# Interface mutations in a minibinder against a fungal PR-1-like protein

The binder covers an exposed strand of the PR-1-like protein from Rhizodiscina lignyota, along with neighbouring loops and helices that carry aromatic and acidic side chains.

Target sequence: MALLFSTLVVAVPTETRPEMAKRTTGPSCADSSDIKDVITNVHNAHRVYHQAGDVTWNDTLASFAQNWVNKCVFQHSGGPYGENLYAVMPGPTNDWPSATKDGLDAWVYEVKDYSYDSPGFSETTGHYTQYVWKASHQVGCAWNTVDCSGQAIFLCEYWPVGNVEGEYQDNVLPPK

Starting binder, 64 residues: MEERREARRAFAAQVAESFAEQIRRGRYSEGEARAIMRQLEDFMEEVDSSDPDTPLPIKLPLRR

Backbone model:
């Protein structure tokens, strides 16, 4: 049964196969209703808790995020939007809604370090403050859909931009 | 395993370059920049010591 051994050999490889590389590419968030729902619903559960209105999905923001993450660099874009950036290595191989929630949770959990009596930017809270920024009303996000050498990069763009110096007290509110 | 460990080290190098670039752009106070560099040191230690199949996350906030 040479054919069965051939299929077993194909099924046993632990070397660099295209399937292994493709397992680290994310879905198109804009084309995945379940992932869009995770992004907006998880944001909005926390935003309501922090006295902010809902964000809604914006395809222009998502397209901007998609183009940027497909460059495969862990950097902020320099564009005109608010941004939250996350990467993980190795990237997930499946269950992208859960991986998306992990990124969202990593950002908002920074609330544990934020003091409403001392509003402002910190390297340990800057994702939380953008996440709940009251004046931001639109969001669009992307995972890389090309192989980034096994990493997965997640980026959300926000409009209007948050994390503006001097505006934290009015835009980052305590839980109600 | 060894190929994935090498890919993880390449990722870590890219992360280090990204941290340095954001600091160079003046996006952080001196104290914030020092804290971010300590975060990078801790991340690099985890790169070397963890199982390369364990997901290793990183994030960097944007000051406007």
């Amino acid at each position: 049964m040479a054919l069965l051994f051939s299929t077993l050999v194909v099924a046993v490889p632990t070397e660099t196969r295209p399937e292994m590389a493709k397992r680290t590419t994310g879905p198109s968030c804009a084309d995945s209703s379940d992932i869009k729902d995770v992004i907006t619903n998880v944001h909005n559960a926390h935003r309501v808790y922090h006295q902010a209105g809902d964000v809604t999905w914006n395809d222009t923001l998502a397209s901007f995020a998609q183009n940027w993450v497909n460059k495969c660099v862990f950097q902020h874009s320099g564009g005109p939007y608010g941004e939250n950036l996350y990467a993980v290595m190795p990237g997930p191989t499946n269950d992208w809604p859960s991986a998306t929630k992990d990124g969202l949770d990593a950002w908002v959990y920074e609330v544990k370090d934020y003091s409403y009596d001392s509003p402002g930017f910190s390297e340990t809270t800057g994702h939380y403050t953008q996440y709940v920024w009251k004046a931001s009303h639109q969001v669009g996000c992307a995972w890389n859909t090309v192989d980034c050498s096994g990493q997965a990069i997640f980026l959300c763009e926000y409009w209007p931009v948050g994390n503006v110096e001097g505006e934290y007290q009015d835009n980052v509110l305590p839980p109600k | 395993m060894e190929e994935r460990r090498e890919a993880r080290r390449a990722f870590a190098a890219q992360v280090a370059e990204s941290f340095a670039e954001q600091i160079r752009r003046g996006r952080y106070s001196e104290g914030e920049a020092r804290a971010i560099m300590r975060q990078l040191e801790d991340f690099m230690e985890e790169v070397d010591s963890s199982d390369p199949d364990t997901p290793l996350p990183i994030k960097l906030p944007l000051r406007r």

The binder's strand pairs with target A87 and M89. Its first helix lies against target F74, its second meets F121 and E123, and its C-terminal tail runs past H76 and H127. All structures, and all gains, losses and neutral effects, are computed rather than measured. Each variant is built on the template, the best design so far.

## P61R + R64K

In the binder's tail, P61 rests against target F121, E123, G126 and H127, while R64 hydrogen-bonds to the backbone of target G79 and N163. The pair pushes predicted binding sharply downward. No reliable pose emerges; losing proline's rigidity or arginine's hydrogen bonding could be responsible.

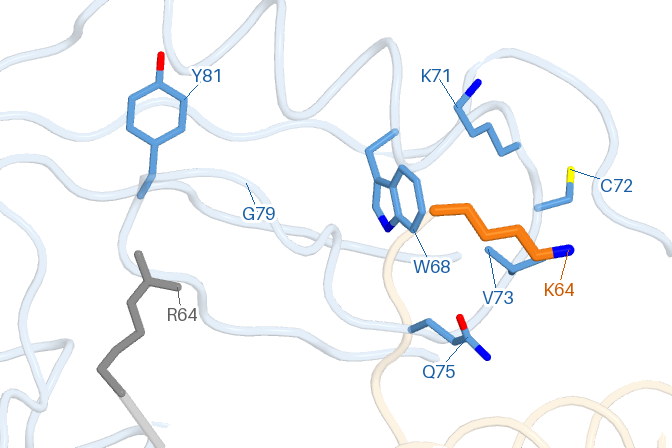
R64K laid onto the template's pose, with the old side chain gray, the new one orange and target residues, including Q75, G79 and Y81, blue. The close-ups each come from a single predicted structure, whose polar contacts are dashed; the description keeps to bonds found in a majority of the models.

## F19Q + I36R

F19 in the first helix grazes target F74, and I36 in the second contacts target E123. The predicted result is much weaker binding. The binder cannot be placed confidently. Replacing two hydrophobic residues may destabilize its helices, even though arginine could complement E123.

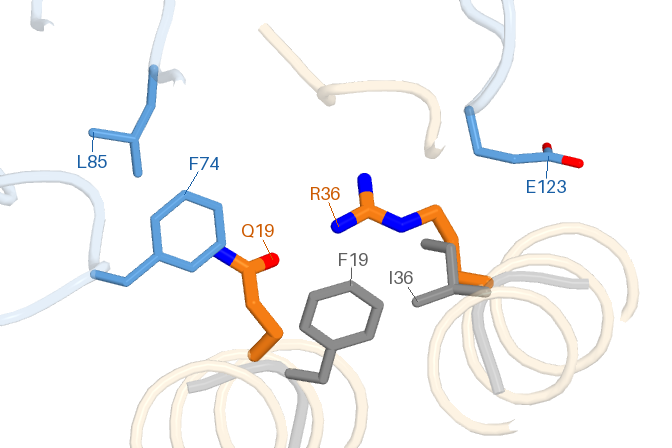
F19Q + I36R laid onto the template's pose, beside target F74, L85 and E123.

## E32H + R64M

E32 in the second helix touches target F121 near the like-charged E123; R64 contacts target G79, V161 and N163. The variant is predicted to underperform the template by far. Its pose is uncertain, and any relief of charge repulsion appears insufficient to offset the pair's costs.

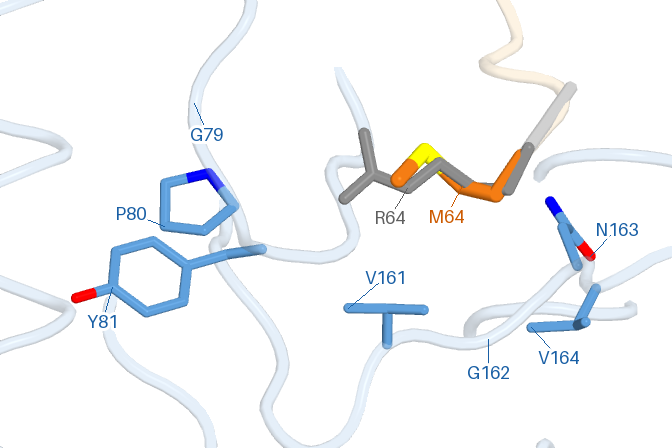
R64M near target G79, Y81, V161 and N163.

## E3H + E32D

E3 in the first helix has no stable target contact, while E32 lies against target F121. These mutations drive computed binding steeply down. No dependable pose results. Aspartate keeps the charge but has less reach, which might weaken packing.

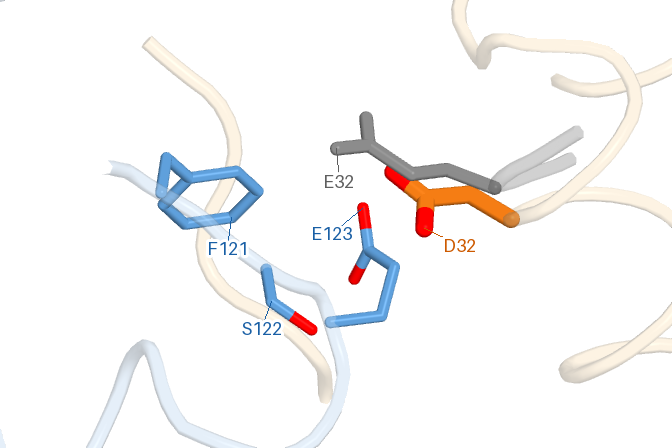
E32D beside target F121, S122 and E123.

## E32N + T54S

The binder's E32, against target F121, becomes a neutral amide, and loop residue T54, which brushes target M89 and P90, loses a methyl group. Much poorer binding is expected, and the pose is unresolved. Every E32 replacement has fared badly, suggesting that glutamate is useful here, though each came with another mutation.

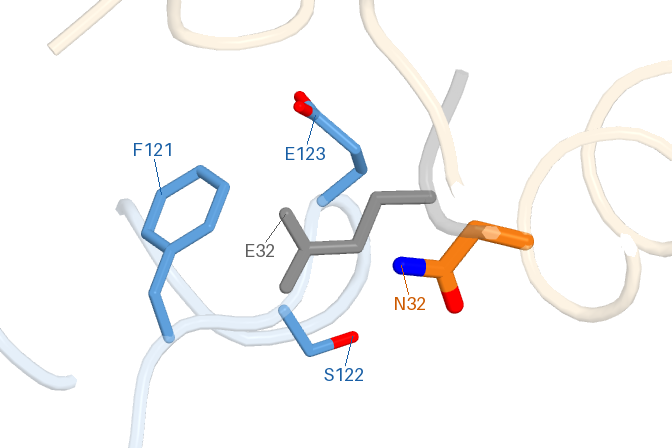
E32N beside target F121, S122 and E123.

## R8H + L56S

R8 in the first helix and L56 in the strand both hydrogen-bond to the backbone of target M89. The modelled variant falls far short of the template, with no trustworthy placement. Histidine may lack the necessary reach, or serine may support the strand less well.

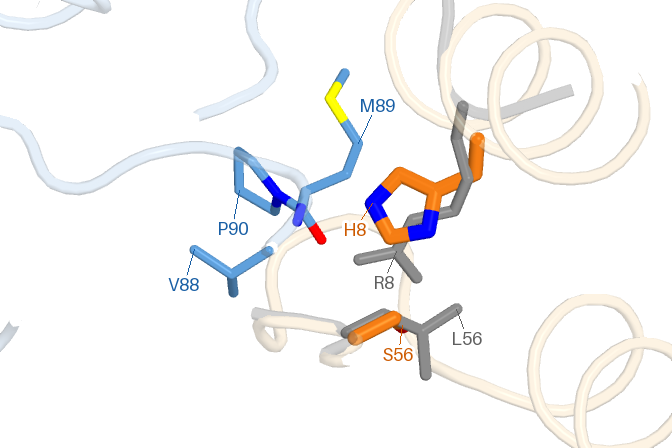
R8H + L56S near target V88, M89 and P90.

## V15I + L56F

V15 in the first helix contacts target F74, and L56 pairs with target M89. Enlarging both sends predicted binding sharply lower. Crowding is plausible, but there is no reliable pose to confirm it.

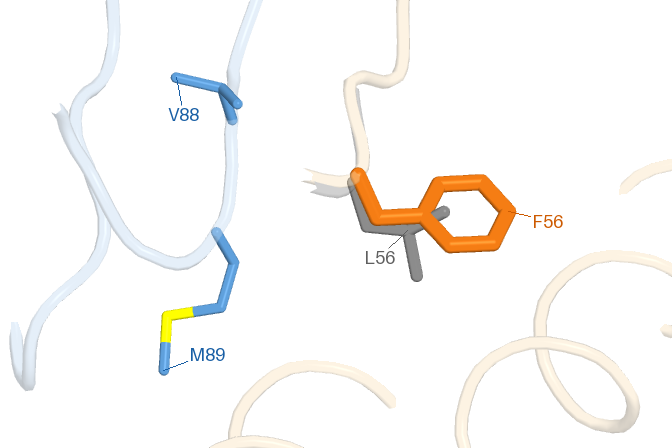
L56F beside target V88 and M89.

## Q14N + Q22L

In the first helix, Q14 hydrogen-bonds to the backbone of target C72 and touches V73, while Q22 skims target H76. Much better binding is predicted, and this variant becomes the template.

Both new residues touch the target only lightly. Elsewhere, binder K59 gains a hydrogen bond to the backbone of target A106 and packing against W107. Binder L60 meets target Q75 but loses its bond to H76, and binder P61 leaves target F121 and E123. Local contacts do not explain the gain, which may reflect a resettling of the strand and tail.

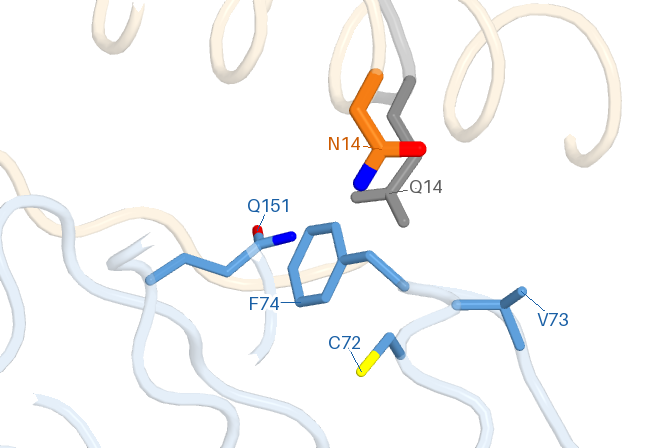
Q14N near target C72, V73, F74 and Q151.

## P57T + L62K

Strand residue P57 lies against target Y86 and V88; tail residue L62 now rests on target G126 and H127. The variant is predicted to outperform the template, and both mutations are carried forward.

T57 keeps the same partners, though binder I58 loses its packing against target A87. K62 retains leucine's contacts, adds packing on target E83, and hydrogen-bonds to that residue's backbone and to N84. Lysine's long chain and polar tip may suit this site, but its contribution is not separated from threonine's.

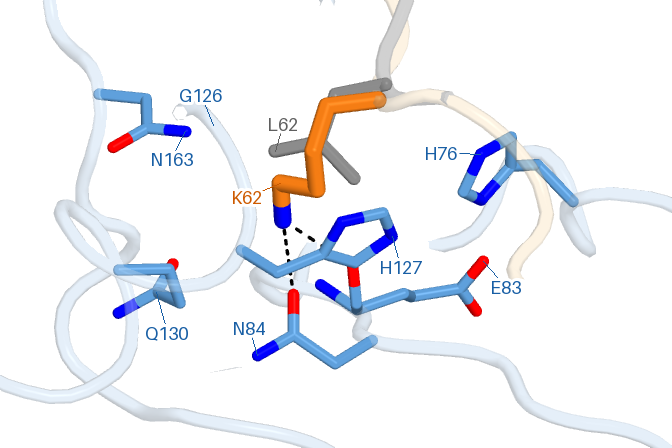
L62K among target E83, N84, G126 and H127.

## M1S + A7Q

The binder's N-terminal M1 has no lasting target contact, and A7 in the first helix grazes target M89. The pair leaves predicted binding essentially where it was, so the template stays. Q7 packs against M89 and hydrogen-bonds to target R23, apparently to little benefit, while S1 remains free.

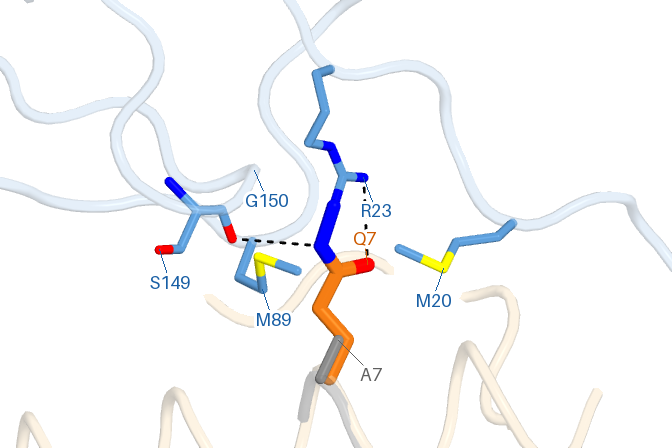
A7Q near target M20, R23 and M89.

## A7Q + R63L

A7 lightly touches target M89, and tail residue R63 leans on target H76. The expected effect on binding is negligible, and neither mutation is kept. Q7 packs against M89, L63 preserves the H76 contact, and binder R25 gains a bond to the H76 backbone. Position 63 seems not to require a charge.

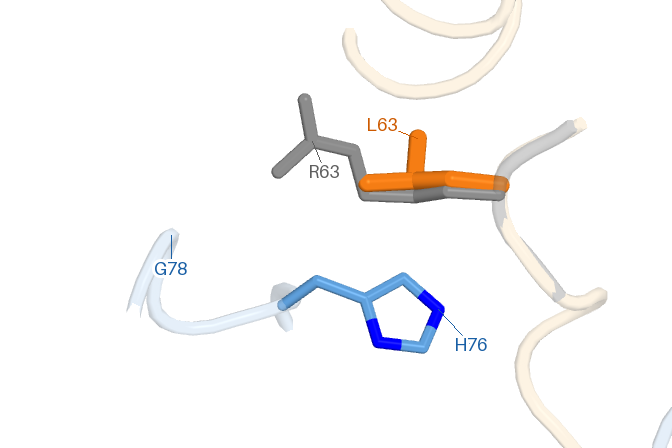
R63L beside target H76 and G78.

## D53N + R63L

Loop residue D53 makes no consistent target contact, while R63 touches target H76. In the model, the variant performs like the template, which is retained. N53 stays unengaged and L63 again meets H76, suggesting that a hydrocarbon surface suffices there.

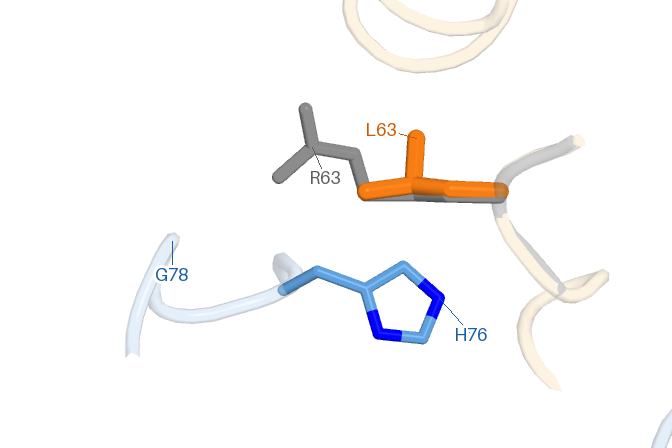
R63L with target H76 and G78.

## L60R + K62L

Just beyond the strand, L60 nestles among target F74, Q75, H76 and L85; K62 bonds to target E83 and N84. The mutations pull computed binding far down.

R60 keeps backbone hydrogen bonds but packs only against F74, and L62 loses lysine's bonds. Binder Y28 and E32 leave target F121, although binder N14 gains hydrogen bonds. Because earlier templates tolerate L62, lost hydrophobic packing at position 60 is the stronger suspect.

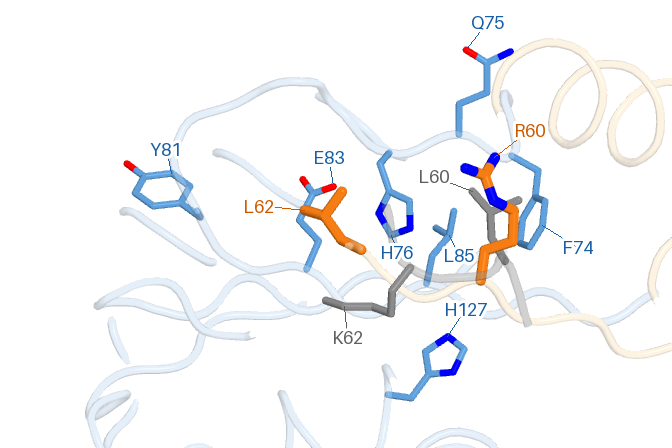
L60R + K62L among target F74, H76, E83, L85 and H127.

## F11D + K62P

F11 in the first helix covers target A87, M89 and Q151, while K62 reaches target E83 and N84. The predicted outcome is far weaker binding.

The pose shifts: D11 forms a salt bridge with target R17, P62 keeps only target G126 and H127, and binder S18 and Y28 lose target F74 and F121, respectively. A small charged residue probably suits the largely nonpolar patch under F11 poorly.

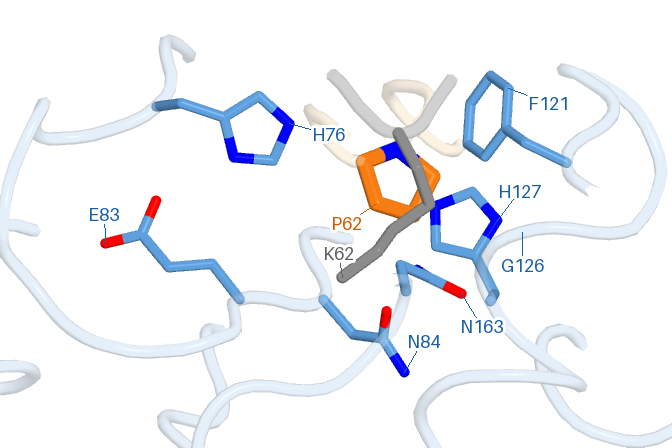
K62P near target E83, N84, G126 and H127.

## S18L + I58D

S18 in the first helix hydrogen-bonds to the backbone of target F74. Strand residue I58 packs against that same residue and pairs with target A87. The variant trails the template badly in predicted binding and has no dependable pose. Leucine cannot supply serine's hydroxyl, and aspartate puts charge beside an aromatic ring; either could be costly.

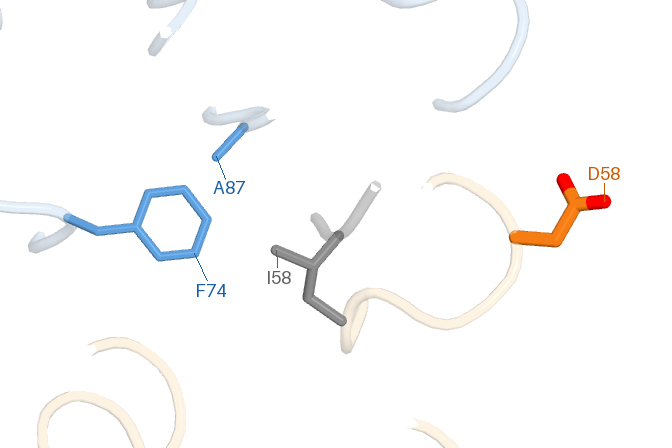
I58D laid onto the template's pose, beside target F74 and A87.

## L60E + K62Y

L60 occupies the site around target F74 and L85, and K62 bonds to target E83 and N84. Together the mutations lower predicted binding greatly.

E60 retains most of leucine's contacts. Y62 trades lysine's bonds for one to target Q130 and packs broadly, while binder R64 loses its salt bridge with target E165. The cost of burying a charge at position 60 may outweigh this packing, consistent with the L60R variant.

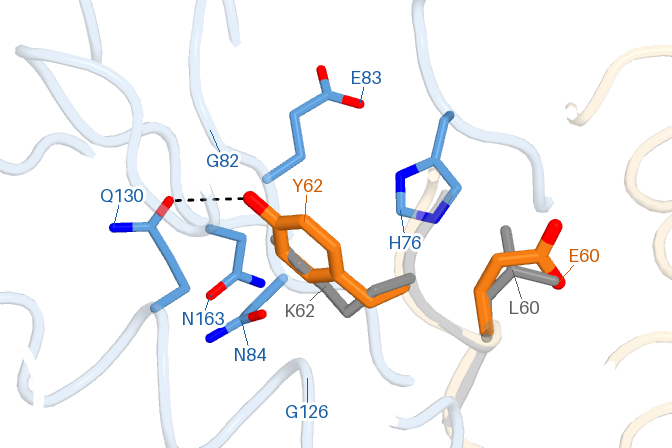
L60E + K62Y near target H76, E83, N84 and Q130.

## F11R + P61L

F11 sits on target A87, M89 and Q151, and the backbone of P61 hydrogen-bonds to target H76. Much worse binding is predicted, with no credible pose. Charge at position 11 and loss of proline at 61 have each accompanied a large drop before, so both may contribute.

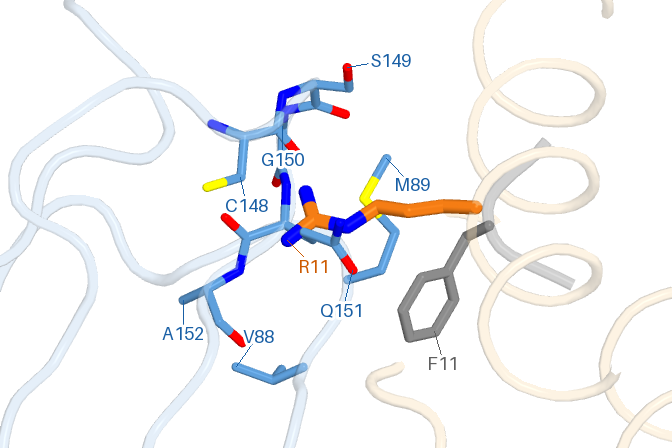
F11R laid onto the template's pose, near target V88, M89 and Q151.

## T57P + K62P

T57 contacts target Y86 and V88; K62 engages target E83, N84, G126 and H127. The variant roughly matches the template in predicted binding and is not adopted.

P57 keeps its neighbours, and P62 packs against target F121, E123 and G126. Binder R8 and I58 regain contacts with target M89 and A87, and binder R63 bonds to the backbone of target Y81, possibly compensating for lysine's lost bonds. Tolerance of P62 here points to F11D as the likelier problem in F11D + K62P.

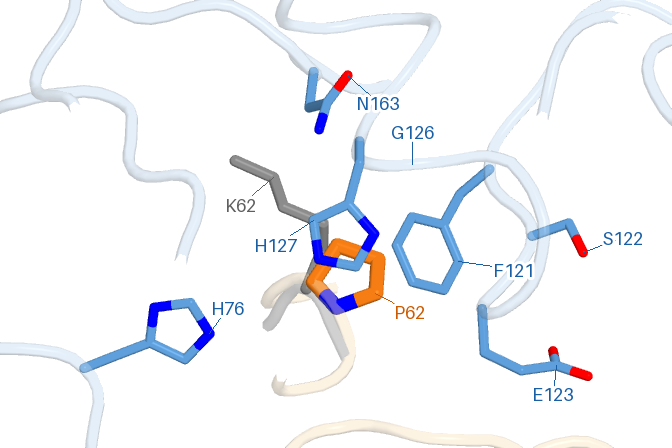
K62P near target F121, E123, G126 and H127.

## V15A + L56F

V15 now only brushes target F74, and L56 pairs with the backbone of target M89. The pair moves computed binding sharply downward. A15 loses its light contact and F56 keeps the backbone bond, so the contacts explain little. Both L56F variants fare poorly, but both also alter V15.

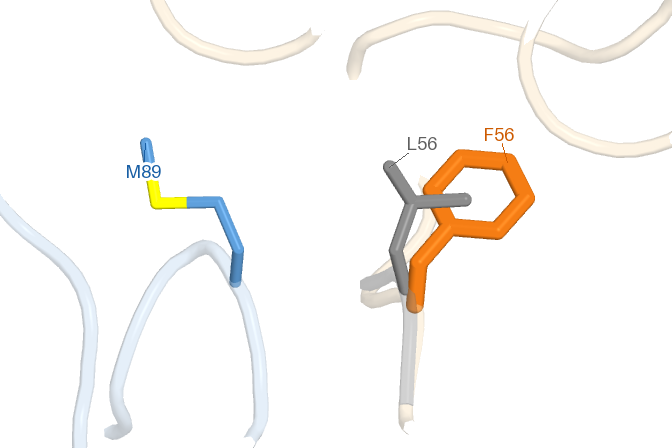
L56F beside target M89.

## The resulting design

The best design carries Q14N + Q22L + P57T + L62K. It is predicted to bind far better than the starting binder, and its interface is modelled with confidence.

Final sequence: MEERREARRAFAANVAESFAELIRRGRYSEGEARAIMRQLEDFMEEVDSSDPDTPLTIKLPKRR

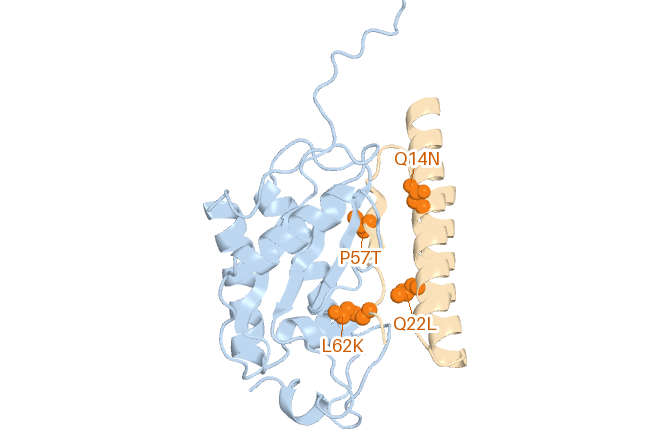
The final complex, with the target pale blue, the binder pale orange and side chains that differ from the start as orange spheres.

## What the target wants from a binder

The predictions favor a strand-like segment whose backbone, at binder positions 56, 58 and 60, pairs with target M89, A87 and L85. Hydrophobic side chains support this pairing: F11 over target A87 and M89, and I58 and L60 against target F74. Small, polar S18 bonds to the F74 backbone, K59 forms a salt bridge with target E110, and Y28 and E32 cover target F121.

They also favor binder N14 with L22, and T57 with K62, each supported as a pair. Prolines at both 57 and 62 do about as well, and position 63 accepts arginine or leucine. The changes tried at positions 1, 7 and 53 bring no predicted benefit.

The predictions disfavor charge at binder positions 11, 58 and 60, even when many contacts survive. They also argue for keeping V15, S18, F19, E32, I36, L56, P61 and R64, although that evidence comes from paired mutations and does not establish each residue's separate role.